A phenylalanine on a short helix of the target, a cyclic nucleotide-binding domain-containing protein from Spirochaetota, met the starting binder midway along its binding site. The binder was a 65-residue minibinder of two helices. Every structure and binding effect described here came from computation, and none was measured.

Target: MELVDKIIMKNTLSATNPELLNNIIKKGITKTYQKNNFIYSEDERVDFFYIIANGKVEISKYTDKEFKKIFSFLTSGNFLGIPELFGEFHTVNAVCVTSCEIISIAKEYFLLI

Starting binder: MDDYSSKDRYEEIKEAIADIALALFVLKERSGGASEEDRELIRRLKKMLRKLFRIFEDFVDDDDD

This is the structural model for those sequences.
């Protein structure tokens, strides 16, 4: 199953425009992450948003008492970092729980368009 | 609230933001700034995204769930 098809399956409303999705993917750079690598961390500056091409990513935040709150596990076709594009710093962690292929897209592409 | 409920809320907020962000992409790509209707819609969508980001930020910072 192609990545564009997975994105359309995971995002039901405006994801019916495959040409836009292909253009976004083409602007991105694919990076490979190993298990336990952070894609981004709490309090890091927001410079990119991301698409999961392959793998499983944990979305989590640490509490004051060392406890980790897990919000979701996301797989191929999901976006990462979109909620935080209008802030300055990431509010959650995105951590690979498998090896992952992640497409990174500069936030300026989103904001300038 | 348990972890299951928090995961459902996260997914709902994420999906709403993603849908609006993609709609904003479509409008910006085709608009060129010529249409007053498109400029108004872009302004409204940006405002909605800022509100949703505050809701997201409050949700992820909430220790009470």
């Amino acid at each position: 199953m192609e990545l564009v098809d997975k994105i359309i399956m995971k995002n039901t409303l405006s994801a019916t425009n495959p040409e836009l999705l292909n253009n976004i993917i083409k602007k991105g750079i694919t990076k490979t992450y190993q298990k336990n690598n952070f894609i981004y961390s709490e309090d890091e500056r927001v410079d990119f948003f991301y698409i999961i091409a392959n793998g499983k990513v944990e979305i989590s935040k640490y509490t004051d008492k060392e406890f980790k709150k897990i919000f979701s596990f996301l797989t191929s076709g999901n976006f990462l970092g979109i909620p935080e594009l209008f802030g300055e710093f990431h509010t959650v962690n995105a951590v690979c729980v498998t090896s992952c292929e992640i497409i990174s897209i500069a936030k300026e592409y989103f904001l300038l368009i | 609230m348990d972890d299951y409920s928090s995961k459902d809320r996260y997914e709902e907020i994420k999906e709403a933001i993603a849908d609006i962000a993609l709609a904003l992409f479509v409008l910006k790509e085709r608009s060129g700034g010529a249409s007053e209707e498109d400029r108004e819609l872009i302004r409204r969508l940006k405002k909605m995204l800022r509100k949703l980001f505050r809701i997201f930020e409050d949700f992820v910072d909430d220790d009470d769930d």

That phenylalanine, F86, lay against the binder's second helix. To one side, the target offered a hydrophobic patch around L20, I24 and F110. To the other, beyond I82 and P83, its strands presented F71 near the lysines K61 and K69. Each variant was built on the incumbent, the best design so far, and compared with it. All mutations were in the binder.

## Variant 1

For the L49G variant, the predicted strength of binding grew, and it became the incumbent. The helix 2 leucine had rested against the target's F86. Glycine hardly reached that ring, but the binder's I17 and L24 now did. Removing the side chain probably made room for F86 to settle against helix 1.

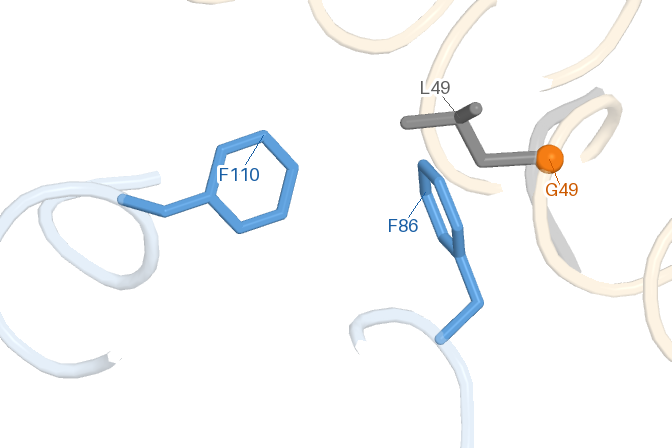
L49G beside the target's F86 and F110, with the old side chain gray, the new one orange and target residues blue. The close-ups each come from a single predicted structure, whose polar contacts are dashed; only those that persist from model to model count as bonds in the text.

## Variant 2

A21E/A23N was predicted to bind far more loosely than the incumbent and was dropped. In helix 1, A21 had lain against the target's F110, while A23 only grazed its L13. The variant had no reliable bound structure. Forcing a charged glutamate into a hydrophobic spot was a plausible cause, though asparagine is also a poor helix former.

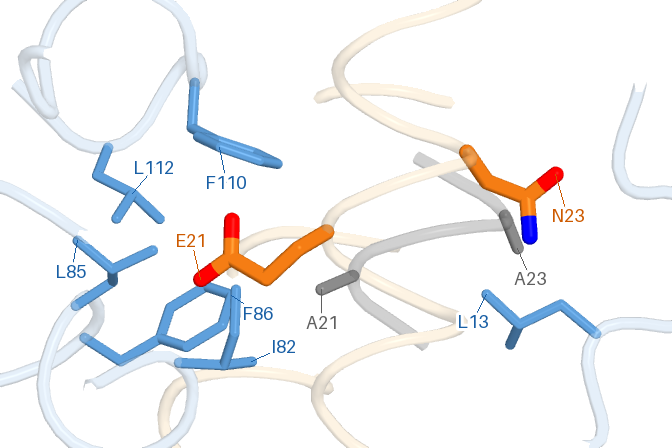
A21E/A23N near the target's L13, I82, F86 and F110.

## Variant 3

Benchmarked against the incumbent, K14R/I17V/L22G ranked about equally for predicted binding and was not kept. Arginine retained the lysine's contact with the target's P83 and added L74, while valine met P83 and F86 as isoleucine had. Glycine gave up the target's L13. These helix 1 changes may have been individually mild or may have offset one another.

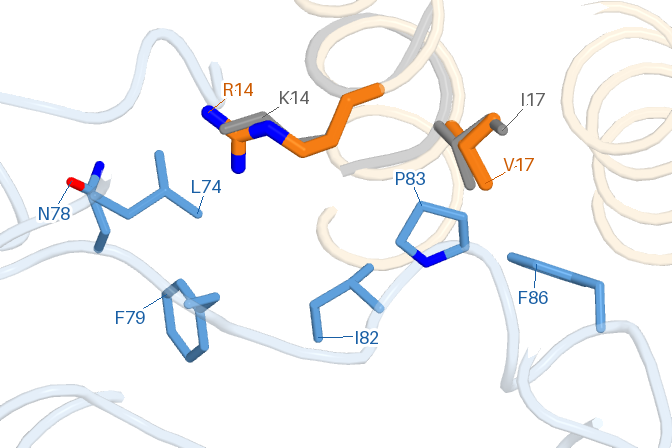
K14R and I17V near the target's L74, P83 and F86.

## Variant 4

I17W/F25L/G49S yielded a looser binder in the predictions and was set aside. Tryptophan hydrogen-bonded to the backbone of the target's I82 but lost F86. Leucine kept the phenylalanine's hydrophobic partners and added the target's F79. Serine touched F86, while the binder's F53 lost hold of it. Added bulk at 17 or 49 may have disturbed the fit around that ring.

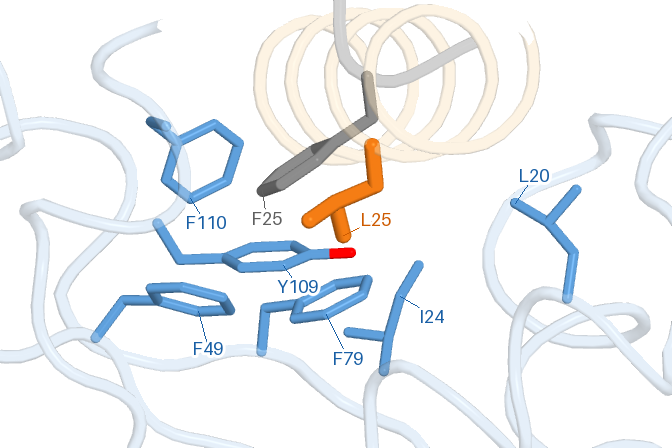
F25L among the target's I24, F49, F79, Y109 and F110.

## Variant 5

As far as predicted binding went, L22Y/F53K was detrimental, so the incumbent stayed. Tyrosine met the target's L13 just as leucine had. On helix 2, F53 had covered the target's P83, E84, F86 and G87, whereas lysine reached only the last two and formed no salt bridge with E84. Losing the broad aromatic face seemed the likelier cost.

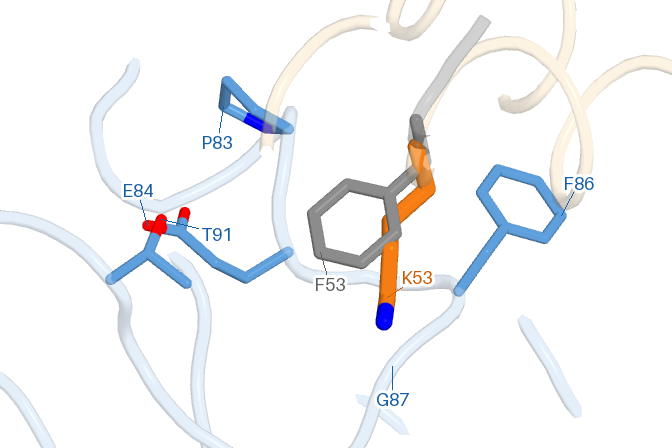
F53K beside the target's P83, E84, F86 and G87.

## Variant 6

L24V/V26A/V60A, when placed in the incumbent, shifted modelled binding unfavorably and was discarded. V24 kept the target's F110 but lost F86, although A26 sat more closely against its L20. V60 had nestled against the target's F71 and V92, while alanine merely brushed F71, and the binder's F59 lost that ring too. New hydrogen bonds from the binder's K28 and K46 to the target backbone apparently did not repay the thinner packing.

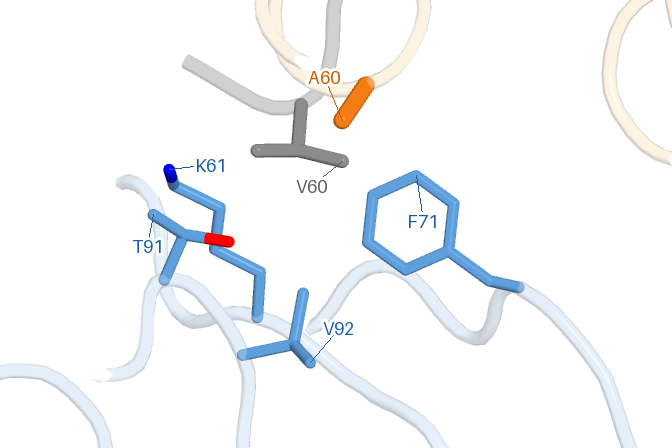
V60A near the target's K61, F71 and V92.

## Variant 7

For the Y10V/K46M/R50W variant, the predicted strength of binding shrank sharply, and it was rejected. The binder's Y10 had spanned the target's I59, F71 and S72, R50 had leaned on F86, and K46 had skimmed F86 and I113. No dependable complex emerged. Either losing the tyrosine ring or crowding F86 with tryptophan could have been responsible.

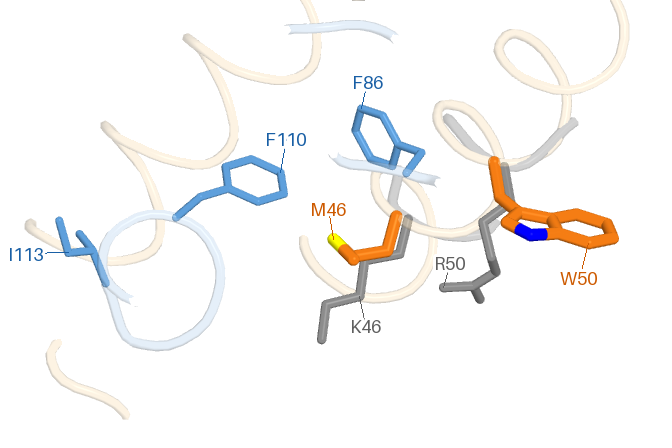
K46M and R50W near the target's F86, F110 and I113.

## Variant 8

A18I/L24M/V60I was predicted to bind more tightly and became the incumbent. In helix 1, A18 had scarcely reached the target's I82, whereas isoleucine engaged both I82 and F79. Methionine kept the target's F86 but released F110. In helix 2, I60 added the target's K61 to the F71 and V92 that valine had touched. Larger hydrophobic side chains probably filled spare room, though no mutation could be credited alone.

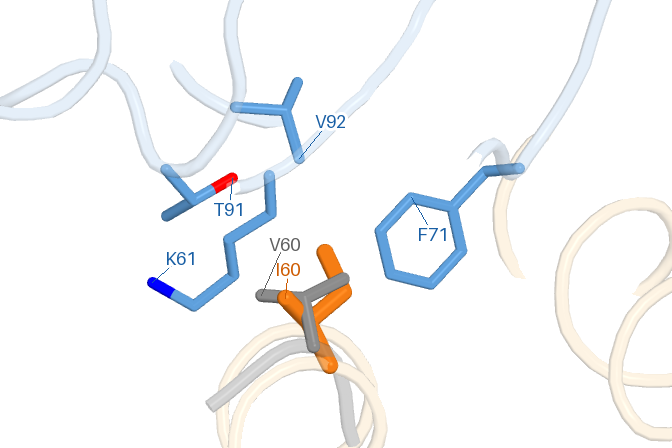
V60I against the target's K61, F71 and V92.

## Variant 9

Benchmarked against the incumbent, I17H/K46R ranked higher for predicted binding and replaced it. Histidine lay on the target's P83 and F86, as isoleucine had, and arginine stayed at the fringe of F86 and I113. Elsewhere, the binder's Y10 regained the target's I59 and S72, and K14 regained P83. A flat ring may suit proline and phenylalanine neighbors, but the unchanged partners at both mutated positions left the gain largely unexplained.

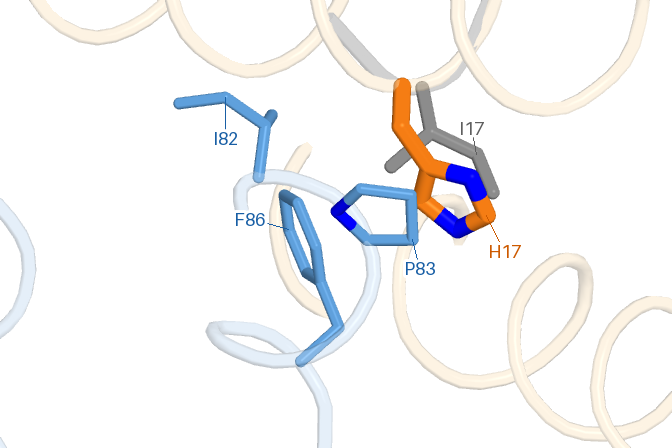
I17H beside the target's I82, P83 and F86.

## Variant 10

D63A yielded a binder predicted to be equivalent to the incumbent and was not adopted. Near the end of helix 2, the aspartate had made no lasting contact, while alanine touched the target's K69 and F71. The salt bridge from the binder's D61 to the target's K61 disappeared, perhaps cancelling that gain.

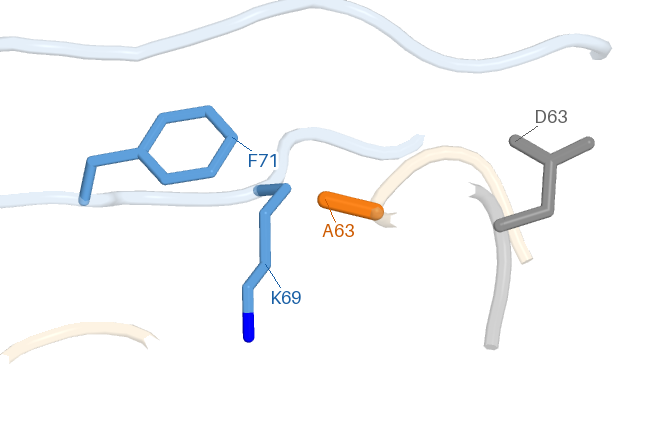
D63A near the target's K69 and F71.

## Variant 11

For predicted binding, D19A/F25L was neutral, and the incumbent stood. Alanine lost the aspartate's faint contact with the target's L13. Leucine held the target's L20 and F110 but let go of I24 and Y109. This patch seemed to accept a smaller hydrophobe, suggesting that F25L was not the main problem in variant 4.

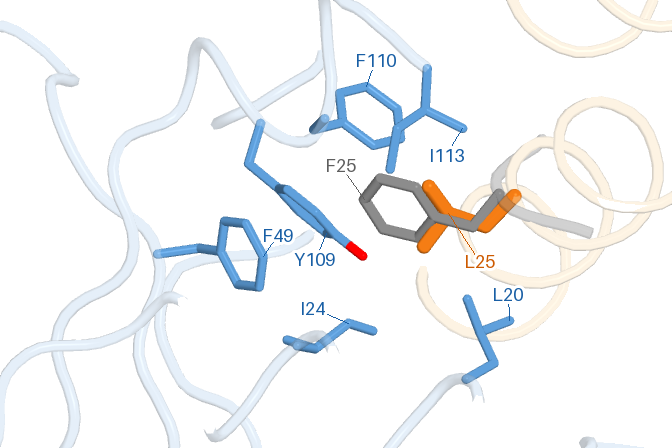
F25L among the target's L20, I24, Y109 and F110.

## Variant 12

Y10F/H17I/K28P shifted modelled binding very unfavorably and was abandoned. F10 kept the tyrosine's partners, and I17 kept the histidine's. Proline, however, removed K28's hydrogen bond to the backbone of the target's Y109, and the binder's D63 ended up near the target's like-charged D64. Since proline disrupts helices and I17 had served in earlier incumbents, K28P in helix 1 was the leading suspect.

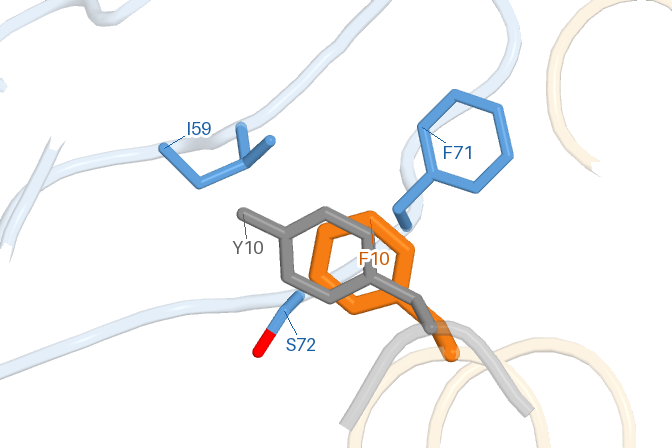
Y10F against the target's I59, F71 and S72.

## Variant 13

For the I42L/F59W/D65N variant, the predicted strength of binding held steady, so it was not carried forward. Position 42 made no stable contact either way, and tryptophan met the target's F71 as phenylalanine had. The previously unengaged terminal residue gained a backbone hydrogen bond to the target's K69, but the binder's K14 lost P83 and I60 lost K61. The larger ring brought no evident benefit.

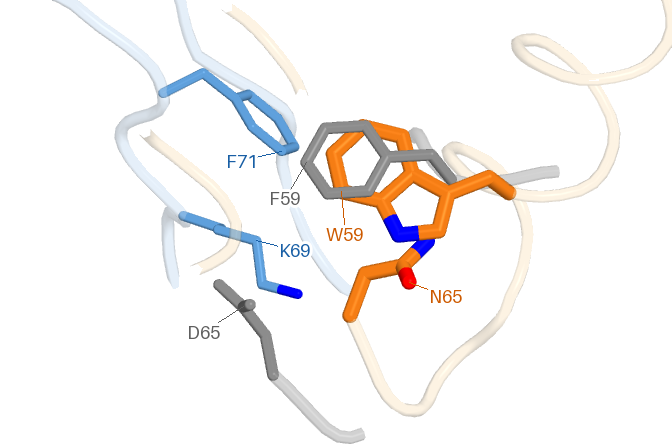
F59W and D65N near the target's K69 and F71.

## Variant 14

A23Q was predicted to bind on par with the incumbent, which remained. Neither side chain engaged the target, and glutamine sits comfortably in helices. This tolerance pointed toward A21E as the trouble in variant 2, although asparagine itself was never tested alone.

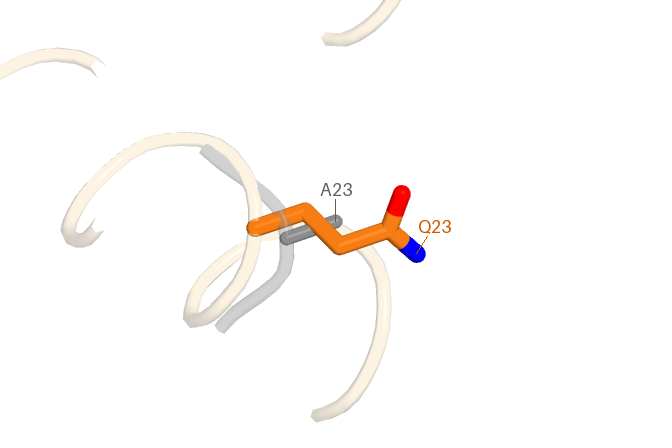
A23Q, with no target residue close enough to be drawn.

## Variant 15

Benchmarked against the incumbent, K14I/R50F/E57K ranked far lower for predicted binding and was dropped. The binder's K14 had rested on the target's P83, while R50 and E57 had only grazed F86 and T91, respectively. No trustworthy complex was available to explain the loss. As in variant 7, an aromatic residue at 50 accompanied a steep fall, but again alongside other mutations.

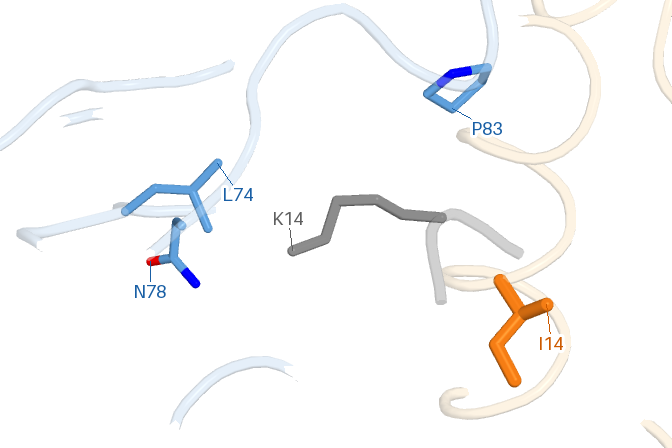
K14I near the target's L74, N78 and P83, with the variant laid onto the earlier design's pose.

## Variant 16

V26D/D63A/D64T yielded a tighter binder in the predictions and became the incumbent. Position 26 stayed at the edge of the target's L20, and A63 touched F71. Where the binder's D64 had found no steady partner, threonine fitted against the target's K61, T63, K69 and F71. The binder's E29 also gained a hydrogen bond to the target's Y109, while D61 lost its salt bridge. D63A alone had been neutral, so threonine's packing was the most plausible contributor, though it was not isolated.

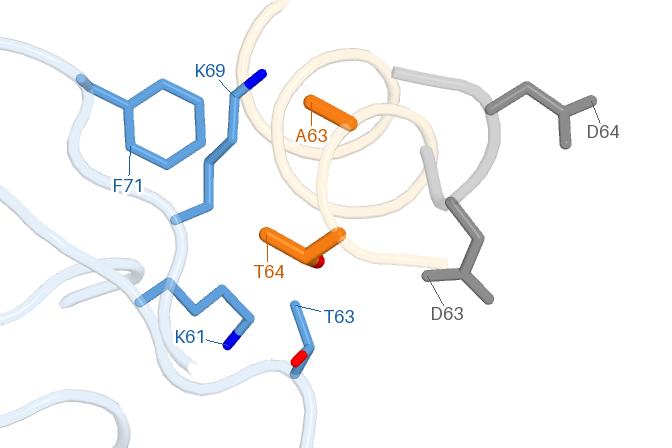
D64T and D63A near the target's K61, T63, K69 and F71, with the old binder laid onto the new pose.

## Variant 17

As far as predicted binding went, F56Y was neutral and was not kept. On helix 2, tyrosine preserved the phenylalanine's contact with the target's P83, reached T91 and hydrogen-bonded to E84 and T91. The binder's T64 lost the target's T63. The new bonds may only have replaced ones those polar groups made with water.

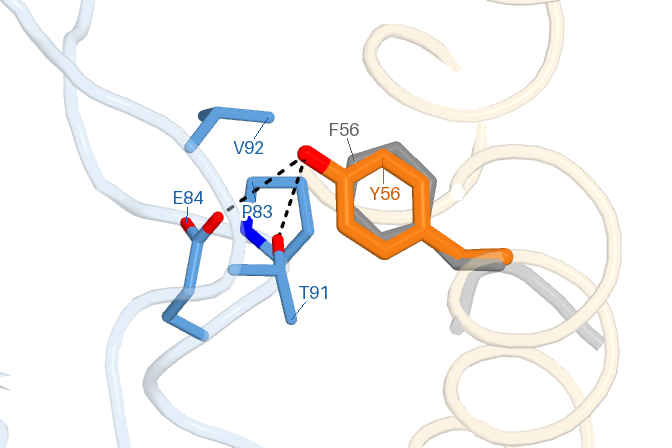
F56Y beside the target's P83, E84 and T91.

## What the target wants

The best design was variant 16, carrying I17H/A18I/L24M/V26D/K46R/L49G/V60I/D63A/D64T. It was predicted to bind far better than the starting binder, with a confidently modelled interface.

Final binder: MDDYSSKDRYEEIKEAHIDIALAMFDLKERSGGASEEDRELIRRLRKMGRKLFRIFEDFIDDATD

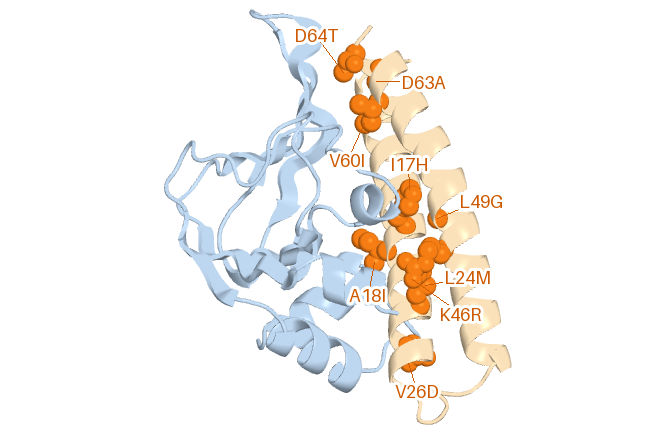
The final complex, with the target pale blue, the binder pale orange and side chains that differ from the start as orange spheres.

The predictions favored making room for the target's F86 and surrounding it. Glycine at binder position 49 was the only improvement traced to a single mutation. In the final model, the binder's H17, I20, A21, M24 and F53 enclosed the ring. The preferred arrangement had a small residue at 21, a long hydrophobe at 24 and an aromatic face at 53, with isoleucine at 18 reaching the target's F79 and I82.

On the strand side, the predictions favored covering the target's F71 with aromatics at binder positions 10 and 59, isoleucine at 60, and small, uncharged residues at 63 and 64. On the opposite side, the patch around the target's F110 took phenylalanine or leucine at binder position 25, with the binder's K28 and E29 hydrogen-bonding to the target's Y109. Position 23 tolerated glutamine, and extra hydrogen bonds from position 56 brought no predicted gain.

The predictions argued against charge at binder positions 21 and 53, tryptophan at 17, proline at 28, aromatics at 50, and shrinking 10, 24 or 60. Each of these warnings came from a variant with several mutations, so each remained an inference.